# Shaping a minibinder against a phage head-tail joining protein

Let's begin with an arginine. It sits on a helix of our target, a phage head-tail joining protein from an unclassified Bradyrhizobium, where it meets an acidic, a hydrophobic and a basic side chain of an 84-residue minibinder.

Here is the target, possibly one domain of the protein: MWTKSDLDKLDAAIATGASSVQFGSGDNAHRTEFRSLEQMLTIRRLIIADVYGTTSPVTYVSHTRD

And here is the starting binder: SNARALIAEMKQQGDPSPKYLVQFIKRVFGGNENPSLDELEEQLKKIEEMREAYEAFPPSPEVRRQLRSVDELKDIVERRIAAQ

Predicted starting complex, target first:
């Protein structure tokens, strides 16, 4: 499960041009290496959904014409 | 930073490819690990300018992808401002 701390780490990496991010803490820590900005932003979207979404898997944002 | 010159070049070339966004990140963020509030607000201003530039392109899947990425960069900066 993603956390707000994971989001903070990923945002800092994007802003500094780092390609490797250590997610998690303690025994659950793991390092992920990214190959592109698009890959980092894709993962960022998943983290956002976990951190801000709790029980609404069908909740929609209103972009019917993007 | 020459973010404005990069935006002008993108508009002149009519090229919505991701290469301009990658260069934009380098020029706007500059690899600064700990920007001040003033620097974060300037980054946000530049991101809005980039957003407007992409919105001026004819709609396409590529333009929509870049607009999504620009909005995500805006969120990164806004979260860093809120963490001040």
């Amino acid at each position: 499960m993603w956390t707000k701390s994971d989001l903070d780490k990923l945002d800092a990496a994007i802003a500094t041009g780092a390609s490797s991010v250590q997610f998690g803490s303690g025994d659950n820590a793991h390092r992920t290496e990214f190959r592109s900005l698009e890959q980092m932003l894709t993962i960022r979207r998943l983290i956002i959904a976990d951190v801000y979404g709790t029980t609404s898997p069908v909740t929609y944002v209103s972009h019917t014409r993007d | 930073s020459n973010a404005r010159a990069l935006i002008a070049e993108m508009k002149q070339q009519g090229d919505p490819s991701p290469k301009y966004l990658v260069q934009f990140i380098k020029r706007v963020f500059g690899g600064n690990e700990n920007p001040s509030l003033d620097e974060l607000e300037e980054q946000l201003k530049k991101i809005e300018e980039m957003r407007e530039a992409y919105e001026a392109f004819p709609p396409s899947p590529e333009v929509r992808r870049q607009l999504r990425s620009v909005d995500e960069l805006k969120d990164i900066v806004e979260r860093r401002i809120a963490a001040q």

Nothing here comes from measurement; the structures and the outcomes are all predictions.

That arginine is target Arg44, and its binder neighbours are Asp75, Ile76 and Arg79, all on helix 4. The binder's helix 2 and the loop after it lie against target Ala15, Thr16 and Leu37. Each round makes its replacements on the running best.

## Round 1: R64Q, R79M, R80Q

Computed for R64Q, R79M and R80Q: much weaker binding, with no reliable placement on the target. Binder helix 4 gives up three arginines. Arg64 has no lasting contact and Arg80 rests on target Ala15, while Arg79 forms salt bridges with target Asp8 and Asp11. Methionine cannot pair with those acids, which is a plausible cause, though the replacements are not separated. We keep the starting design.

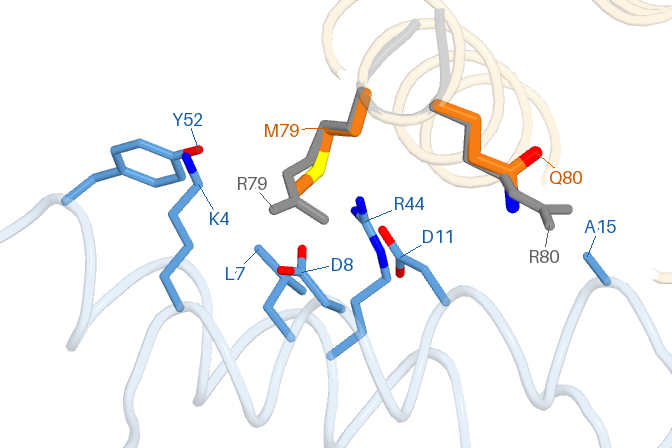
R79M and R80Q on the earlier pose, with old side chains gray, new ones orange, and target residues including Asp8, Asp11 and Ala15 blue. Each close-up shows one of several predicted models, with close polar atoms joined by dashes; the description keeps to bonds found in a majority of the models.

## Round 2: R65E, R68N, D75T

The R65E, R68N, D75T variant is expected to bind far more weakly than the running best, so we drop it. No dependable pose emerges, leaving us to reason from the old contacts. Binder Arg65 grazes target Glu38, which a glutamate could repel, and threonine cannot keep Asp75's salt bridge to target Arg44. Removing binder Arg68 from beside target Arg45 might ease repulsion, but apparently not enough.

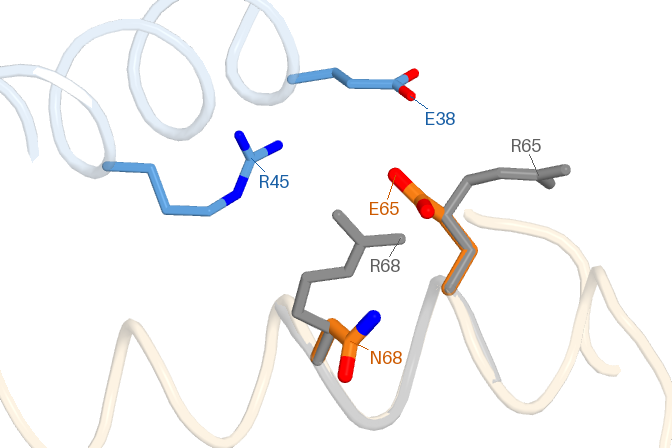
R65E and R68N on the earlier pose, near target Glu38 and Arg45.

## Round 3: E33H, D75E, I76W, R79Y

The thing to know about E33H, D75E, I76W and R79Y is that together they greatly weaken the predicted interaction and leave the pose uncertain. Binder Ile76 nestles among target Asp11, Ile14 and Arg44, where tryptophan may be too bulky. Its helix neighbours change too, with a longer acid at 75 and no charge at 79, as does the loop residue against target Thr16. We cannot single out a cause, and we keep none.

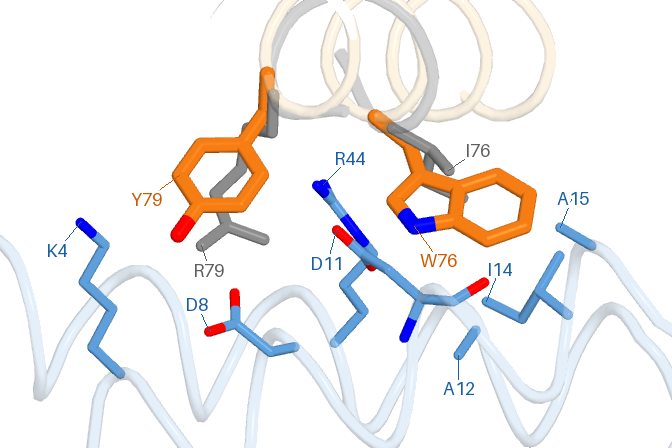
I76W and R79Y on the earlier pose, near target Asp8, Asp11, Ile14 and Arg44.

## Round 4: E33S, E72R, D75R

A flag on E33S, E72R and D75R: a large predicted affinity loss, with no trustworthy pose. Binder Glu72 and Asp75 pair with target Arg45 and Arg44, respectively. Reversing both charges probably turns attraction into repulsion, though the loop's Glu33, against target Thr16, changes as well. The starting design stays.

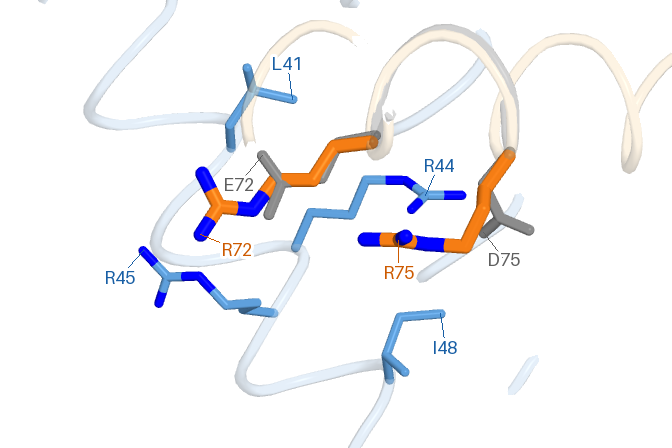
E72R and D75R on the earlier pose, near target Leu41, Arg44 and Arg45.

## Round 5: I25V

Computed for I25V: tighter binding to the target. On binder helix 2, Ile25 leans on target Leu37. Valine, still branched and hydrophobic but one carbon smaller, only brushes target Leu37 and Ile14. Those lighter contacts don't explain the gain, though a smaller side chain might let the helix settle more comfortably. This becomes the running best.

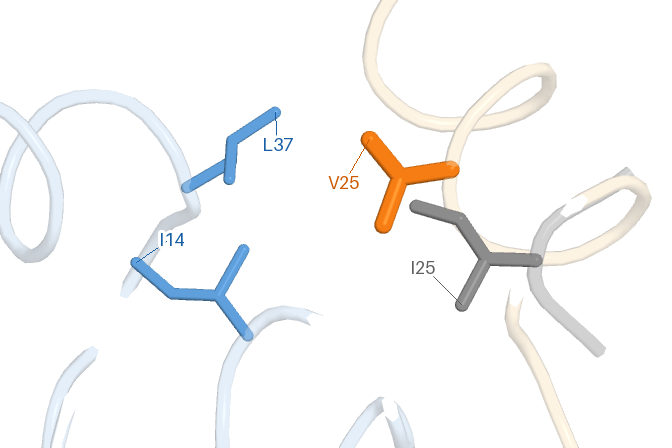
I25V beside target Ile14 and Leu37.

## Round 6: E9K, D15G, G31L, F57A

The E9K, D15G, G31L, F57A variant is predicted to bind much more weakly than the running best. In the binder's loop, Leu31 presses on target Thr16, which glycine only skims, but the binder shifts and its Val22 leaves target Leu37. The other three positions have no consistent target contact before or after, although they could affect the fold. We discard the set.

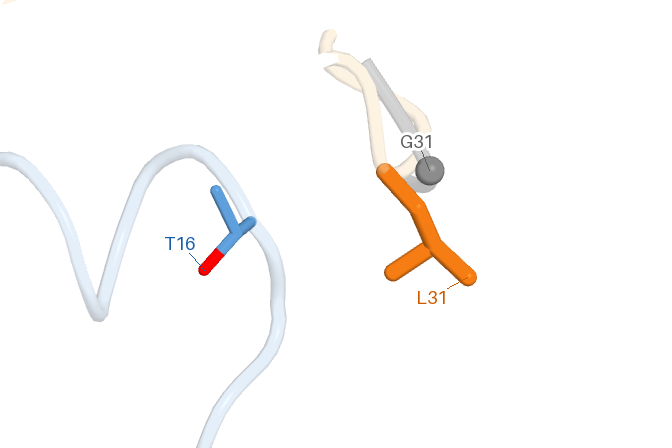
G31L beside target Thr16.

## Round 7: E72D

The thing to know about E72D is that it leaves the modelled interaction about where it was. The binder's shorter acid stops packing against target Arg45, yet keeps the salt bridge to it and the contact with target Leu41. That suggests charge matters more than length here. The running best retains Glu72.

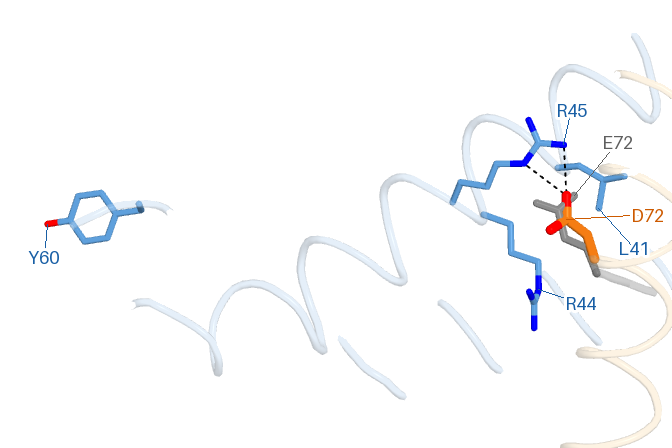
E72D with target Leu41, Arg44 and Arg45.

## Round 8: D75E

A flag on D75E: a predicted loss of affinity. Binder Asp75 both lies against target Arg44 and pairs with its charge, whereas glutamate keeps only the salt bridge. So one helical turn along from position 72, length does seem to matter, perhaps because the extra carbon spoils a close fit. Asp75 stays.

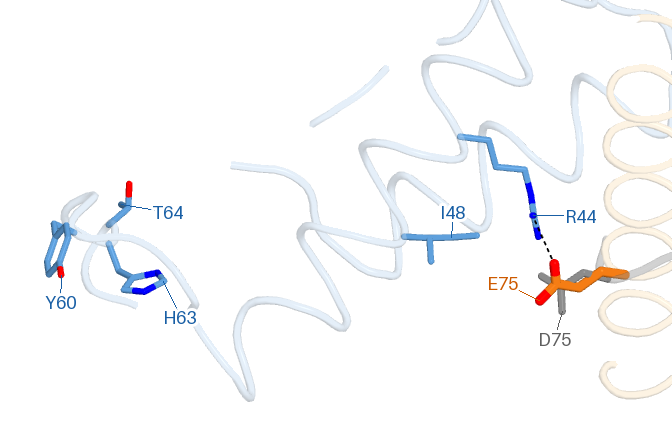
D75E with target Arg44, Ile48 and Tyr60.

## Round 9: R79Y

Computed for R79Y: far weaker binding, with no convincing bound arrangement. Now position 79 changes alone. Binder Arg79 lies along target Leu7 and bridges to Asp8 and Asp11, while sitting near the target's positive Lys4 and Arg44. Tyrosine removes both attraction and repulsion and adds a rigid ring. The lost salt bridges, and possibly the ring's shape, seem to outweigh any relief. We keep arginine.

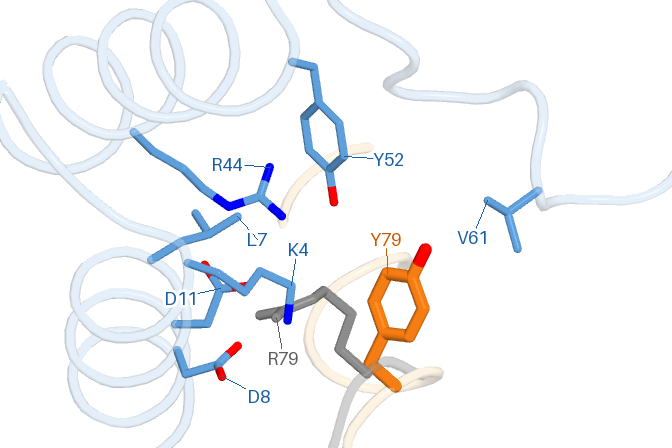
R79Y with target Leu7, Asp8, Asp11 and Arg44.

## Round 10: R68Q, E72L, D75S

The R68Q, E72L, D75S variant is expected to show much weaker binding than the running best, and its pose is unresolved. Three binder charges facing target Arg44 and Arg45 become neutral. Glutamine might relieve repulsion and leucine might suit target Leu41, but the salt bridges from binder 72 and 75 can no longer form, which is the likely cost. Nothing carries forward.

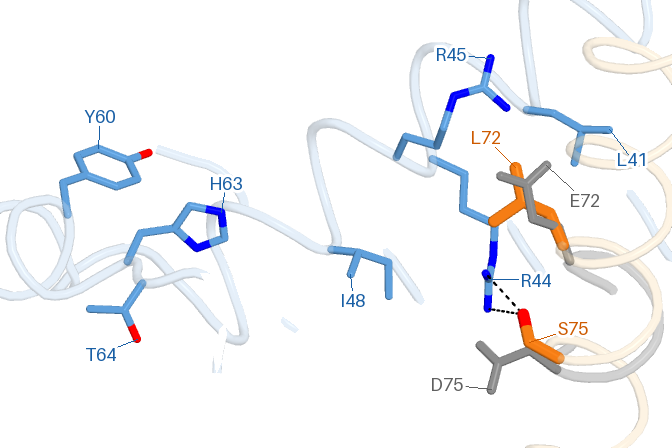
E72L and D75S with target Leu41, Arg44 and Arg45.

## Round 11: E33P, S69H, E72D

The thing to know about E33P, S69H and E72D is that they strengthen the predicted interaction. On binder helix 4, Ser69 hardly reaches target Leu41 and Arg45, whereas the larger histidine settles against target Glu38 and Leu41. Binder Asp72 leaves Leu41 but keeps its salt bridge to target Arg45, with which binder Arg68 gains a backbone hydrogen bond. In the loop, proline touches target Thr16 more lightly than glutamate does.

Since E72D alone changes little, histidine's packing or a loop stiffened by proline may be responsible, but neither is isolated. All three enter the running best.

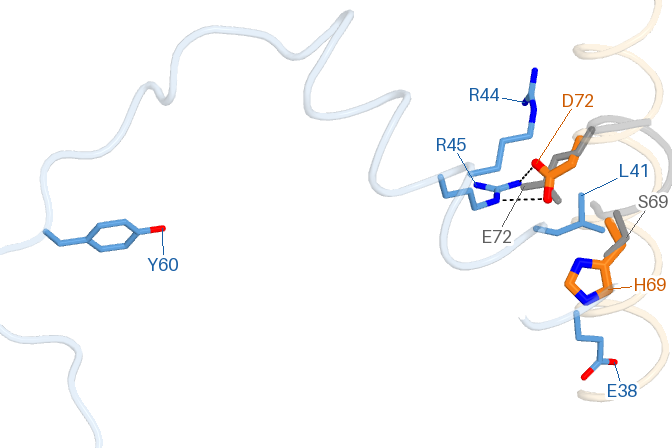
E72D and S69H with target Glu38, Leu41 and Arg45.

## Round 12: E41R, K45E, K46D, R80S

A flag on E41R, K45E, K46D and R80S: a predicted affinity gain. The first three lie on binder helix 3, with no persistent target contact in either form, and serine at 80 gives up a faint touch on target Ala15. Binder Pro33 now sits more firmly on target Thr16, but the contacts explain little. The binder's more negative overall charge might contribute. We carry all four forward.

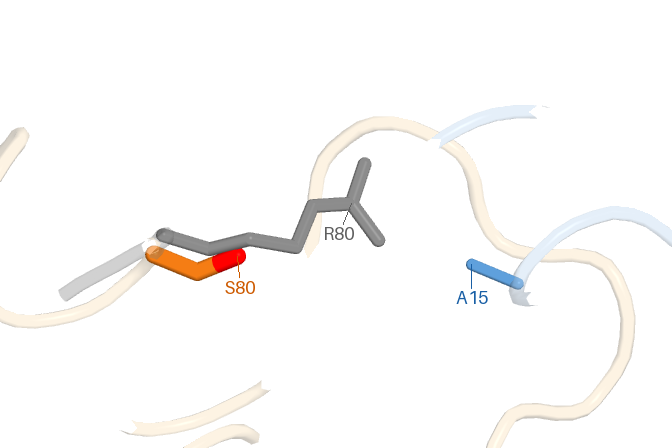
R80S near target Ala15.

## Round 13: G31D, P33A, R68E, L73E

Computed for G31D, P33A, R68E and L73E: much weaker binding and no settled pose. Binder Gly31 hydrogen-bonds to target Ala15, backbone to backbone, and replacing it along with Pro33 may reshape the loop. Glu68 looks complementary to target Arg45, but Arg68 already packs and hydrogen-bonds there. Binder Glu73 would put a charge near the target's hydrophobic Ile14 and Leu41. Any of these could hurt, and we keep none.

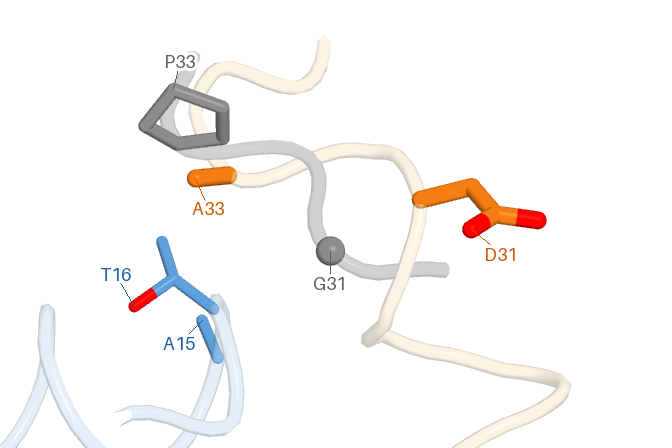
P33A and G31D on the earlier pose, near target Ala15 and Thr16.

## Round 14: R27Y, G31K, D72E

The R27Y, G31K, D72E variant is predicted to bind far less tightly than the running best, which stays. Binder Lys31 loses glycine's hydrogen bond to target Ala15, Pro33 comes off target Thr16, and Arg68 loses its hydrogen bond to target Arg45. Binder Glu72 keeps the salt bridge, and position 27 never steadily engages the target. A disturbed loop is a reasonable suspect, though not a proven one.

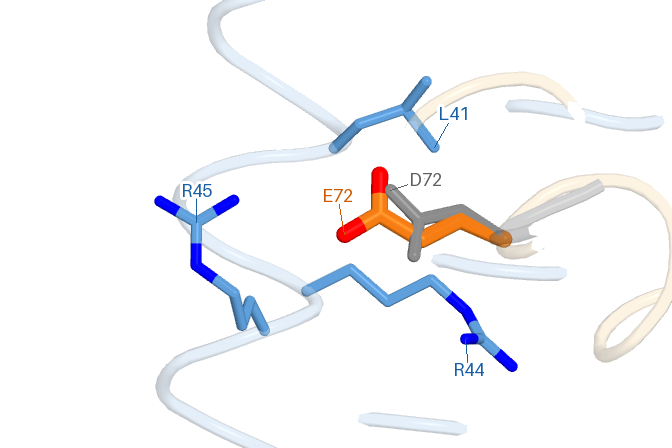
D72E with target Leu41, Arg44 and Arg45.

## Round 15: H69Y, D72Y, I76D, R79L

The thing to know about H69Y, D72Y, I76D and R79L is that they sharply weaken the computed interaction, leaving no credible pose. Binder helix 4 loses its pairing charges at 72 and 79 and takes a larger ring at 69. Hydrophobic Ile76 becomes an acid beside target Asp11 and Ile14, probably a poor match for both. We set the variant aside.

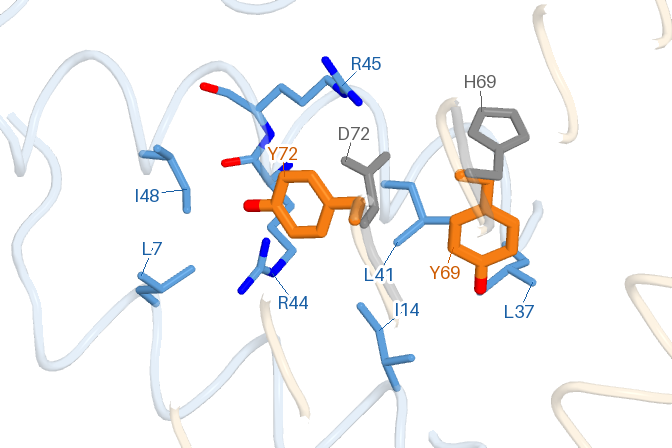
D72Y and H69Y on the earlier pose, near target Leu37, Leu41 and Arg45.

## Round 16: R79V

A flag on R79V: a predicted drop in affinity. The binder's short, uncharged valine only grazes target Arg44 and Tyr52, losing arginine's contacts with target Leu7, Asp8 and Asp11. Binder Asp72 also stops packing against target Arg45. The loss is milder than with tyrosine, albeit on a different background, and both results point to the value of those salt bridges. Arg79 stays.

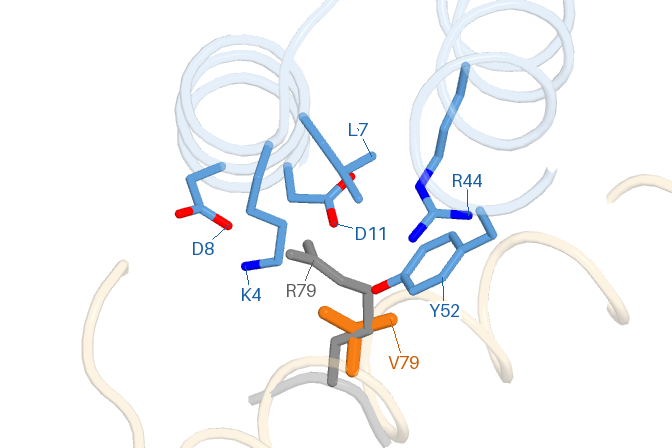
R79V with target Asp8, Asp11, Arg44 and Tyr52.

## Round 17: G31M, R68E, R79Y

Computed for G31M, R68E and R79Y: much weaker binding, with the binder's placement in doubt. R79Y is costly alone and could account for this. We therefore learn little about methionine in the loop by target Ala15, or glutamate facing target Arg45. The running best is unchanged.

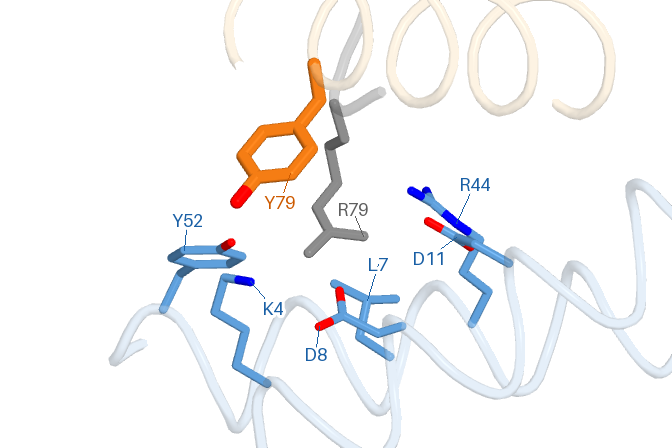
R79Y on the earlier pose, near target Leu7, Asp8 and Asp11.

## Round 18: F29W, P33L, D75Y, R79D

The F29W, P33L, D75Y, R79D variant is expected to bind far more weakly than the running best, and it finds no reliable pose. Binder Asp79 would face the like-charged target Asp8 and Asp11, and Tyr75 cannot form a salt bridge with target Arg44. Larger residues at binder 29 and 33 may also crowd target Ile14, Ala15 and Thr16. We leave all four behind.

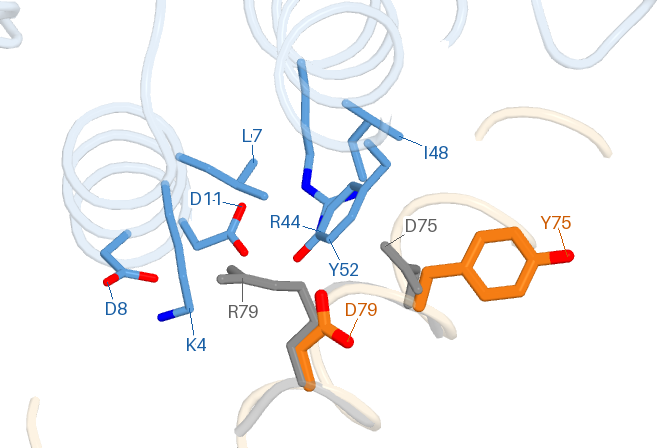
R79D and D75Y on the earlier pose, near target Asp8, Asp11 and Arg44.

## What this target wants

The overall best comes from round 12 and carries I25V, E33P, E41R, K45E, K46D, S69H, E72D and R80S. It is predicted to bind far better than the start, with a confidently modelled interface.

Here is its sequence: SNARALIAEMKQQGDPSPKYLVQFVKRVFGGNPNPSLDELREQLEDIEEMREAYEAFPPSPEVRRQLRHVDDLKDIVERSIAAQ

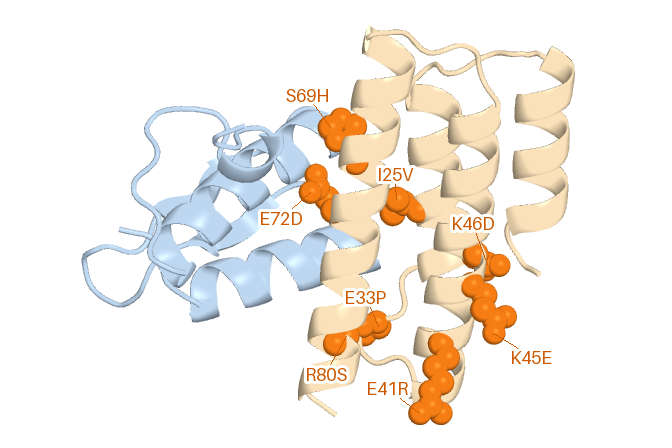
The final complex, with the target pale blue, the binder pale orange, and side chains that differ from the start as orange spheres.

The predictions favor a binder helix that answers the target's charges. The clearest cases are arginine at binder 79, reaching target Asp8 and Asp11, and aspartate rather than glutamate at 75, against target Arg44. Either acid serves at 72, opposite target Arg45. Less directly tested, binder Ile76 supplies hydrophobic packing on target Ile14, His69 covers target Glu38 and Leu41, Arg65 pairs with target Glu38, and Arg68 hydrogen-bonds to target Arg45.

Beside that helix, they favor modest hydrophobic side chains, binder Val22 and Val25, on target Leu37, with Phe29 over target Ile14 and Ala15. The favored loop keeps Gly31 and Pro33 against target Ala15 and Thr16, though that evidence comes from combined replacements. What the predictions advise against is neutralizing or reversing the paired charges, lengthening the acid at binder 75 and, more tentatively, adding a side chain at 31 or putting bulk or charge at 76.